An arginine projected from a target helix at one end of the binding site, close to a hydrophobic patch of phenylalanine, proline and isoleucine. From there the site ran across strands and an acidic loop to another helix. The target was a polymerase nucleotidyl transferase domain-containing protein from Spirochaetota, possibly a single domain of it.

Target sequence: MDPAVSYFSTLLRKKLSSNLKEVMLFGSRAREDHHEGSDYDFLIILDRKNKDIIKLIREIEIDFLNKYDTVSASIIYDESEWEKRKTFPIGINILREGKKI

Starting design, a 77-residue minibinder: FKSIEEYLENRDGKPMTQEEFDAVLDIIPELYESGEAGMTEEDYVRLSQLALKIYLDDLKEEIRKQAKSKKGKKKNQ

In silico complex, binder last:
């Protein structure tokens, strides 16, 4: 529903295609206890992670800031890294409050 | 676990890398599960959240810096 979230999700899917396994919004924007200037926190789960893909995602975050005047930051994991951390407090919290986008 | 907390709070302004973040996330549950570190469940959650906050804040600051540098380059062209 948030145009900024839709833009981020759409651009990620276009740029990453089948390598993008999941993207989730978490933090205050997902809990809906944010203010108008709150940052965006994303979790991105990839099939394959490398330096070029990470750089591409960071460029998307820069474009996001330039377009919406609000910073975003993404945690970037491949599937095995995420599977391990799903049982850690970070993973439990994201699964509880997060929204698939 | 006191050394991890000290590390997280006393980083001398150096941004946390993803490798450092992942290492901290991997070590905290090992210390908790061992029981030998004296880490309570509350400590476990708190330290994990602190590490996450620091990492996300560092990422956001780096993105802000890169966005400013990109705009400066365009102005100089």

Every structure and binding outcome here was computed, not measured. The binder's second helix lay against the target's Lys84, Arg85 and Phe88, while its third ran from Pro89 across the strands to Ile62. Each candidate was made from the incumbent, the best design so far, and compared with it. Mutations were always in the binder, and three-letter names refer to the target unless marked otherwise.

The first candidate changed aspartate 22 to serine and arginine 64 to glutamine. The aspartate had hydrogen-bonded to Tyr77 and rested on Arg85, near the like-charged Glu81; the arginine had formed a salt bridge with Asp39 and touched Val71. The pair was likely a wash and was not kept. Serine made a backbone hydrogen bond with Arg85, and glutamine lay against Leu65 and Val71, perhaps offsetting the lost polar contacts.

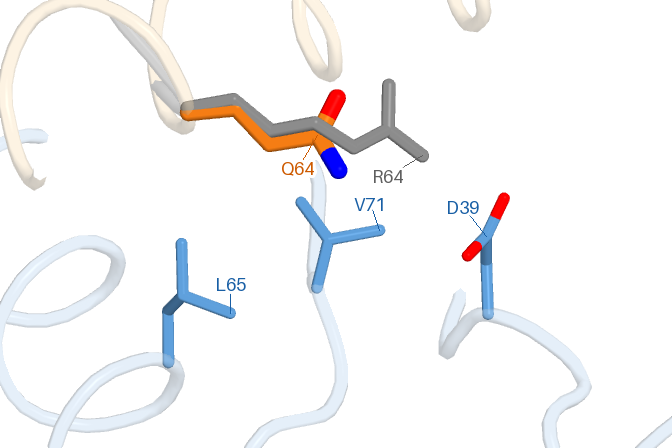
Arginine 64 to glutamine near Asp39, Leu65 and Val71, with the old side chain gray, the new one orange and target residues blue. Here and below, any dashes link polar atoms that lie close in one sampled model; only those that persist from model to model count as bonds in the text.

Next came aspartate 26 to tryptophan and arginine 64 to valine, at positions that had formed salt bridges with Lys84 and Arg85, and with Asp39, respectively. The predicted effect was unfavorable. Tryptophan found no steady partner, valine only grazed Leu65 and Val71, and binder Gln18 and Asp22 lost their hydrogen bonds. Giving up charge pairs at both ends probably cost too much.

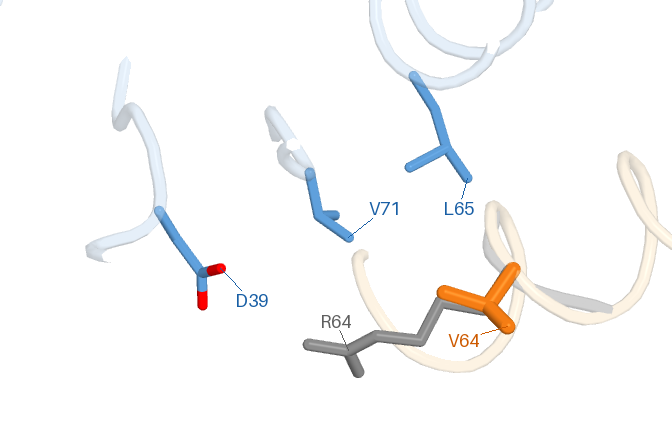
Arginine 64 to valine beside Asp39, Leu65 and Val71.

Aspartate 22 to glutamate, at the Tyr77 and Arg85 contact, was paired with glutamine 66 to glutamate, where the third helix touched Ile62. Predicted binding was better, and this candidate became the incumbent. Binder Glu22 kept the Tyr77 hydrogen bond, leaned on that ring, and gained a salt bridge and a backbone hydrogen bond with Arg85, which binder Leu25 now touched too. Binder Glu66 still met Ile62. The extra methylene at 22 plausibly let one acid serve both partners.

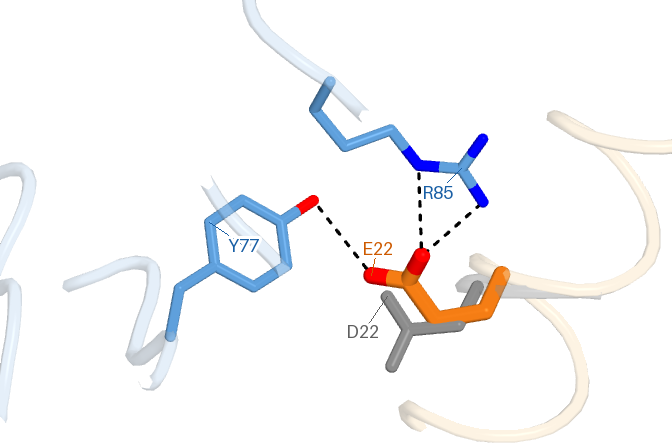
Aspartate 22 to glutamate with Tyr77 and Arg85.

Glutamate 22 to aspartate then shortened that link to Tyr77 and Arg85, alongside serine 69 to glutamate, at a position without steady contact. The prediction was a regression from the incumbent. Aspartate retained the salt bridge and Tyr77 hydrogen bond, but lost the ring packing and backbone bond and sat near Glu81. Position 69 still touched nothing, which pointed to the longer acid as the better fit at 22.

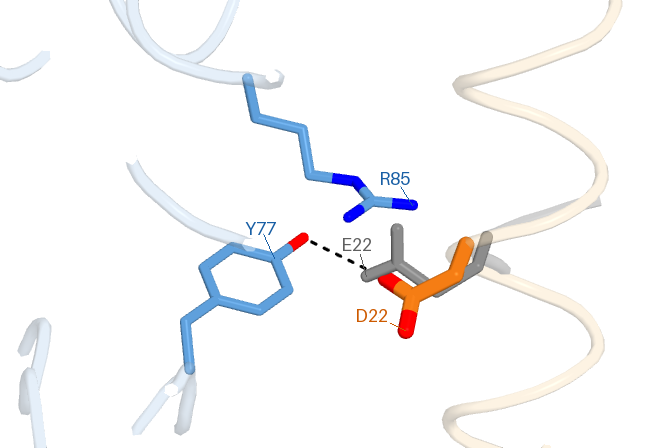
Glutamate 22 to aspartate with Tyr77 and Arg85.

Leucine 59 to phenylalanine and lysine 60 to methionine altered the middle of the third helix. Both old residues had touched Ala73, and the lysine had also met Val71 and paired with Asp39 and Asp41. Modelling suggested that the mutations hindered recognition. Phenylalanine added Glu61 and Ser74, and methionine preserved the lysine's packing, but both salt bridges vanished. This acidic patch seemed to need a positive charge.

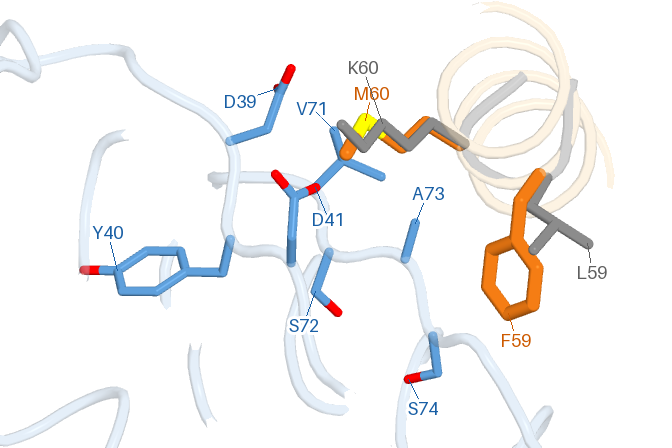
Leucine 59 to phenylalanine and lysine 60 to methionine near Asp39, Asp41, Val71, Ala73 and Ser74.

Another candidate combined glutamate 22 to arginine, at the link to Tyr77 and Arg85, with leucine 25 to phenylalanine, where leucine had spanned Arg85 and Ile90. It was flagged for a large predicted loss of affinity. The new arginine merely brushed Glu81 and Arg85, and phenylalanine touched only Ile90. Facing Arg85 with another positive charge was a likely contributor.

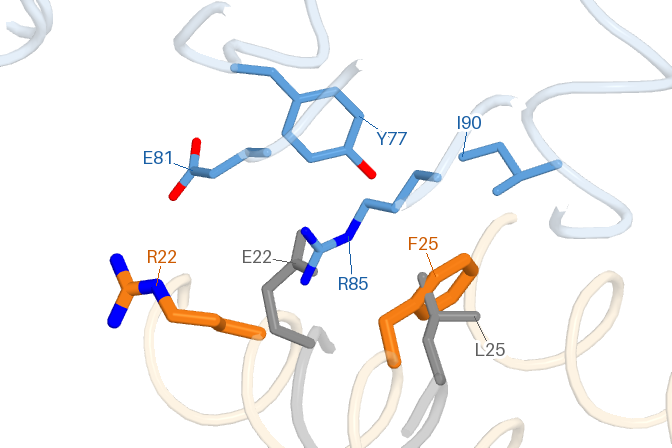
Glutamate 22 to arginine and leucine 25 to phenylalanine near Tyr77, Glu81, Arg85 and Ile90.

Leucine 25 to valine came with leucine 56 to tyrosine. The first leucine had lain on Arg85 and Ile90, the second on Phe26 and Asp41. This was likely a major setback. Valine no longer reached Ile90. Tyrosine added Ala73 and Ile75 and hydrogen-bonded to the backbones of Phe42 and Ala73, but binder Ile63 slipped off Val71, so the larger ring may have shifted the helix.

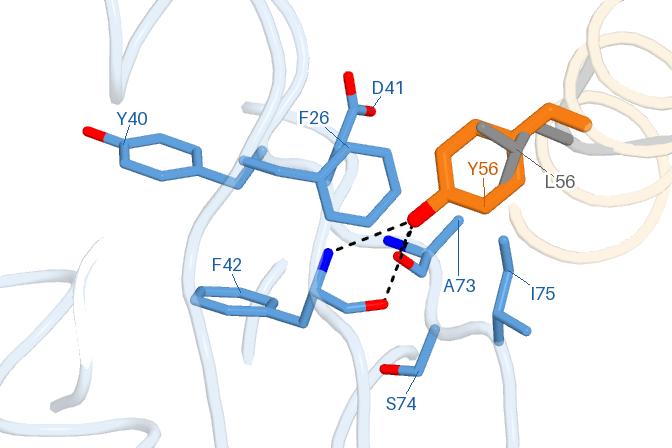
Leucine 56 to tyrosine among Phe26, Asp41, Phe42, Ala73 and Ile75.

Leucine 56 to tyrosine, over Phe26 and Asp41, was then combined with arginine 64 to glutamine, at the Asp39 salt bridge. The computed effect was strongly unfavorable. Tyrosine made the same new contacts, and glutamine settled on Leu65 and Val71 without the bridge. Binder Ile63 again left Val71, and binder Leu25 left Ile90. Since the glutamine had been tolerated in the first candidate, suspicion fell on the tyrosine, despite its added hydrogen bonds.

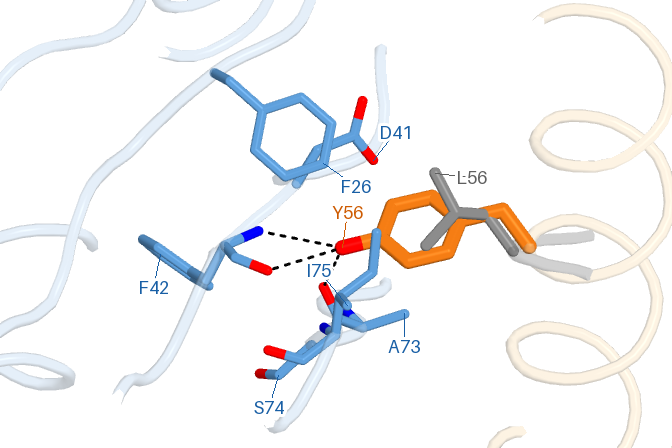
Leucine 56 to tyrosine with Phe26, Asp41, Phe42, Ala73 and Ile75.

The next mutations were leucine 25 to isoleucine, between Arg85 and Ile90, and serine 48 to arginine, against Pro89. Predicted binding fell far below the incumbent's. Arginine still touched Pro89, but isoleucine kept only Arg85, as valine had; branching near the backbone may shorten the reach toward Ile90. Binder Leu52 also lost Ile75, and binder Arg64 its salt bridge.

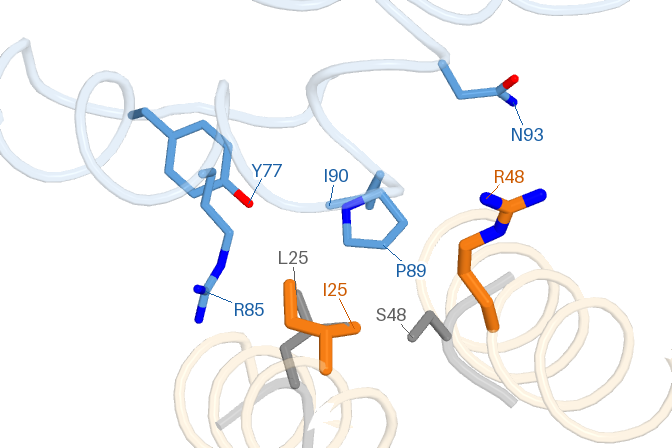
Leucine 25 to isoleucine and serine 48 to arginine near Arg85, Pro89 and Ile90.

Leucine 59 to valine and isoleucine 63 to alanine trimmed two side chains. The leucine had touched Ala73, and the isoleucine had nestled among Arg58, Glu61, Ile62, Leu65 and Val71. The result was a predicted step back. Valine met Arg58 and Ala73, but alanine only skimmed Ile62 and Leu65, probably leaving that hollow underfilled. Far away, binder Glu22 lost Tyr77 and moved its salt bridge from Arg85 to Lys49.

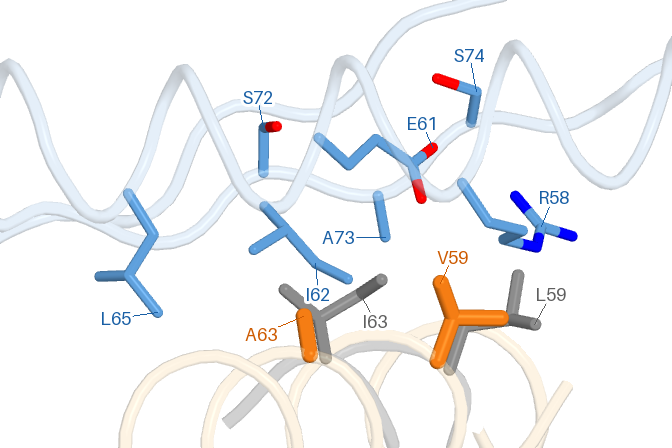
Leucine 59 to valine and isoleucine 63 to alanine near Arg58, Glu61, Ile62, Leu65 and Ala73.

Glutamate 6 to aspartate, in the first helix, and isoleucine 54 to valine, in the third, involved residues with no steady target contact. The model suggested essentially no effect on recognition, and the incumbent stayed. Neither replacement reached the target, as expected of conservative changes outside the interface.

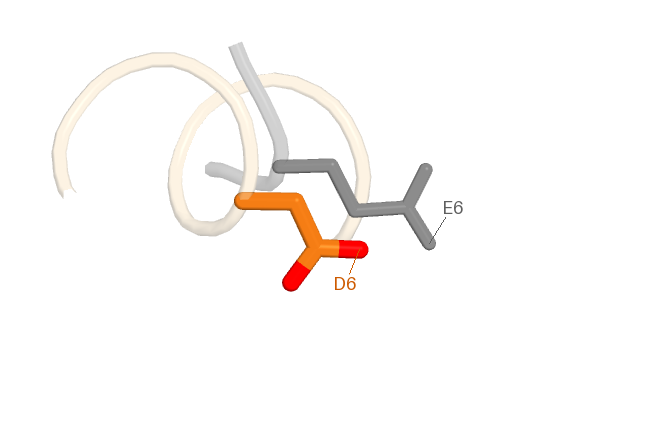
Glutamate 6 to aspartate, with no target residue close enough to draw.

Valine 45 to tyrosine and serine 48 to glutamine enlarged two residues that had touched Pro89. They were flagged as probably neutral for predicted affinity and were not kept. Both still met Pro89, while the distant binder Lys70 picked up Glu59 and Ile62. The extra bulk found no new partner, suggesting a tolerant edge with little to gain.

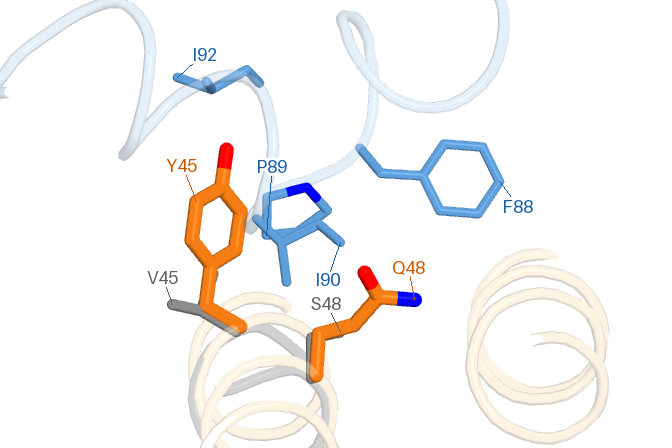
Valine 45 to tyrosine and serine 48 to glutamine near Phe88, Pro89 and Ile90.

Leucine 25 to phenylalanine, at Arg85 and Ile90, was next paired with leucine 59 to methionine, at Ala73. A large setback was predicted. Methionine kept Ala73 and added Ser74, but phenylalanine again held only Ile90, and binder Glu22 lost Tyr77 and its backbone bond with Arg85. The rigid ring may have disturbed the neighboring polar network.

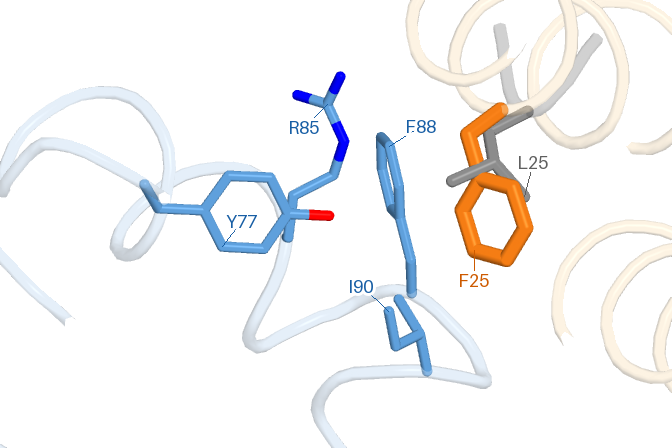
Leucine 25 to phenylalanine among Tyr77, Arg85, Phe88 and Ile90.

Glutamate 20 to asparagine changed a residue with no steady contact, and alanine 67 to tyrosine one that had just grazed Ile62, Leu65 and Asn66. The predicted effect was favorable, and the candidate became the incumbent. Asparagine remained out of contact, whereas tyrosine lay against all three residues and hydrogen-bonded to Asn66. A ring with a polar tip plausibly suited this mixed surface, though it was not tested alone.

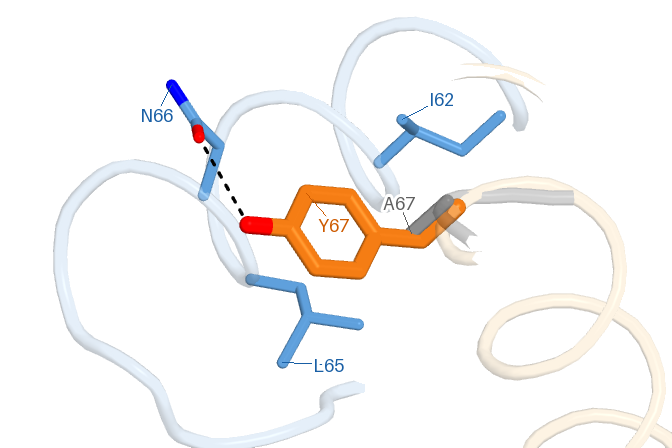
Alanine 67 to tyrosine with Ile62, Leu65 and Asn66.

Leucine 25 to isoleucine, at Arg85 and Ile90, was tried with aspartate 26 to glutamine, at the salt bridges to Lys84 and Arg85. Binding was computed to be worse than the incumbent's. Both new residues touched only Arg85, and binder Glu22 lost its backbone bond. Uncharged glutamine could not replace the ion pairs, and isoleucine again missed Ile90; either could have contributed.

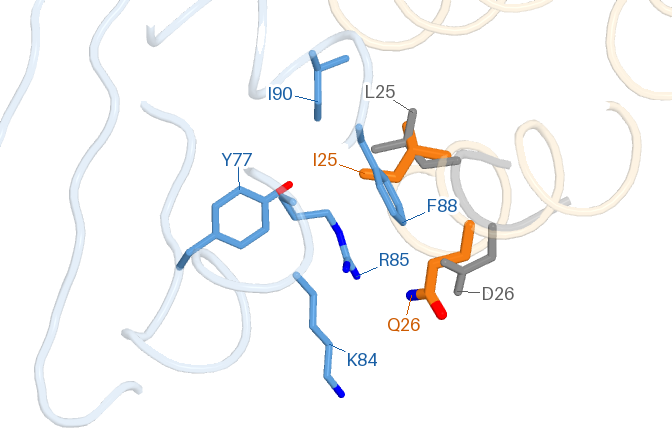
Leucine 25 to isoleucine and aspartate 26 to glutamine near Lys84, Arg85 and Ile90.

Lysine 60 to arginine and tyrosine 67 to lysine followed. The lysine had paired with Asp39 and Asp41, and the tyrosine had covered Ile62, Leu65 and Asn66. The prediction was a steep regression. Arginine reproduced the old contacts, but binder Arg64 lost its bridge to Asp39. The new lysine touched Leu65 and paired with Asp69, giving up Ile62 and Asn66. Both the missing ring and competition for Asp39 were possible causes.

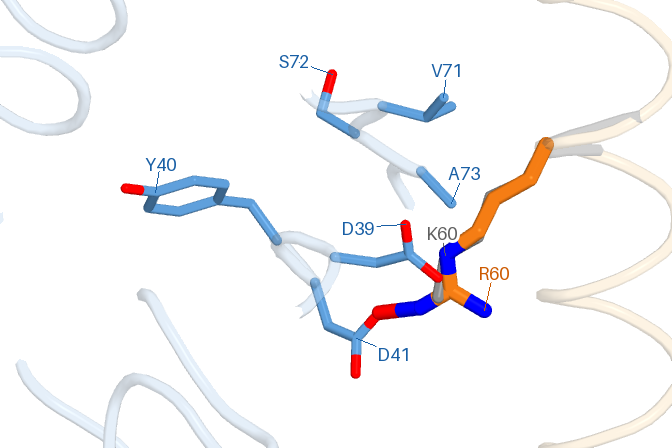
Lysine 60 to arginine near Asp39, Asp41, Val71 and Ala73.

Serine 48 to tyrosine, against Pro89, accompanied isoleucine 63 to valine, amid Arg58, Glu61, Ile62 and Val71. Modelling suggested weaker recognition. Tyrosine added Phe88, but valine fell short of Arg58, and binder Leu52 lost Ile75. As with alanine earlier, a smaller residue at 63 seemed to fill the hollow less well.

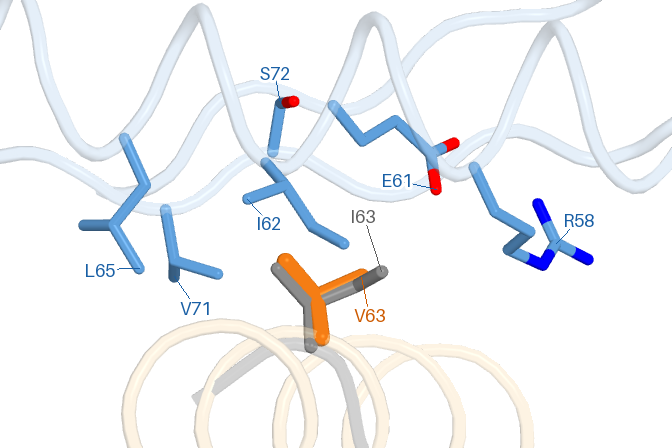
Isoleucine 63 to valine among Arg58, Glu61, Ile62 and Val71.

Leucine 25 to tyrosine and aspartate 26 to glycine replaced the residues that had spanned Arg85 and Ile90 and paired with Lys84 and Arg85. They were flagged for a large predicted drop in affinity. Tyrosine kept both partners, added Phe88 and hydrogen-bonded to the Ile90 backbone. Glycine, however, lost the salt bridges and may have loosened the helix, while binder Gln18 and Glu22 each lost a hydrogen bond. The added contacts apparently did not compensate.

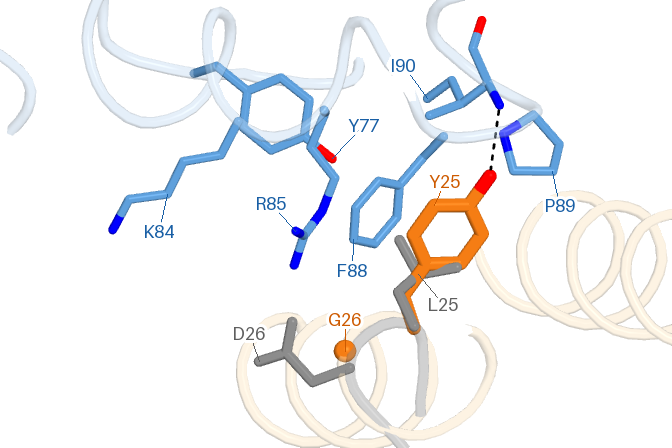
Leucine 25 to tyrosine and aspartate 26 to glycine near Lys84, Arg85, Phe88 and Ile90.

Proline 29 to lysine changed a residue that had only brushed Phe88, and leucine 50 to arginine one with no steady contact. The pair was likely an improvement and became the incumbent. Lysine lay against Phe88, binder Phe21 met Ile90, and arginine stayed out of contact. Lysine's long chain suits an aromatic face, and removing proline may have steadied the helix, but neither mutation was isolated.

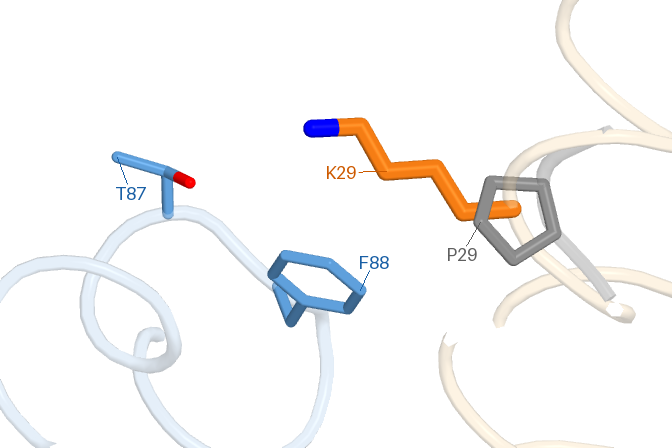
Proline 29 to lysine beside Thr87 and Phe88.

That candidate was the best overall, with a confidently modelled interface and predicted binding far better than the start's. It carried the binder substitutions Asn20, Glu22, Lys29, Arg50, Glu66 and Tyr67.

Final design: FKSIEEYLENRDGKPMTQENFEAVLDIIKELYESGEAGMTEEDYVRLSQRALKIYLDDLKEEIRKEYKSKKGKKKNQ

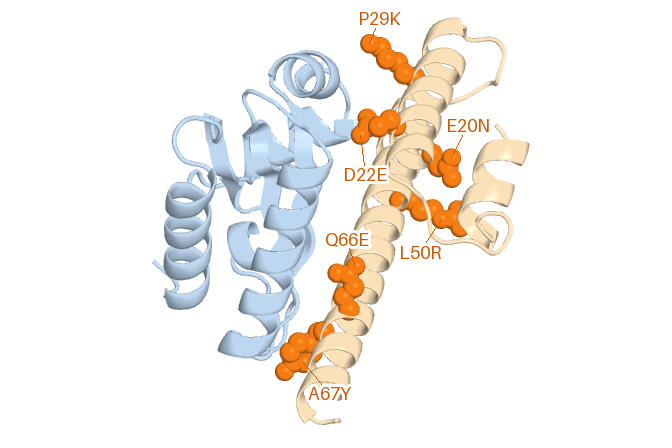
The final complex, with the target pale blue, the binder pale orange and side chains that differ from the start as orange spheres.

For this target, the predictions favored acids on the binder's second helix: glutamate at 22 for Tyr77 and Arg85, and aspartate at 26 for Lys84 and Arg85. They favored leucine at 25, spanning Arg85 and Ile90, and lysine at 29, against Phe88. On the third helix they favored leucines at 56 and 59 over Phe26 and Ala73, lysine at 60 for Asp39 and Asp41, isoleucine at 63 in the hollow by Ile62, and tyrosine at 67 over Leu65 and Asn66. Arginine at 64 paired with Asp39 but appeared less essential.

Because mutations came in pairs, the warnings are inferences. The predictions disfavored candidates that removed the charge at 26 or 60, reversed it at 22, shrank 63, put tyrosine at 56, or placed a beta-branched or aromatic residue at 25. They tended to reward fuller contact at the lightly touched edges, provided the established charge pairs and close packing were preserved.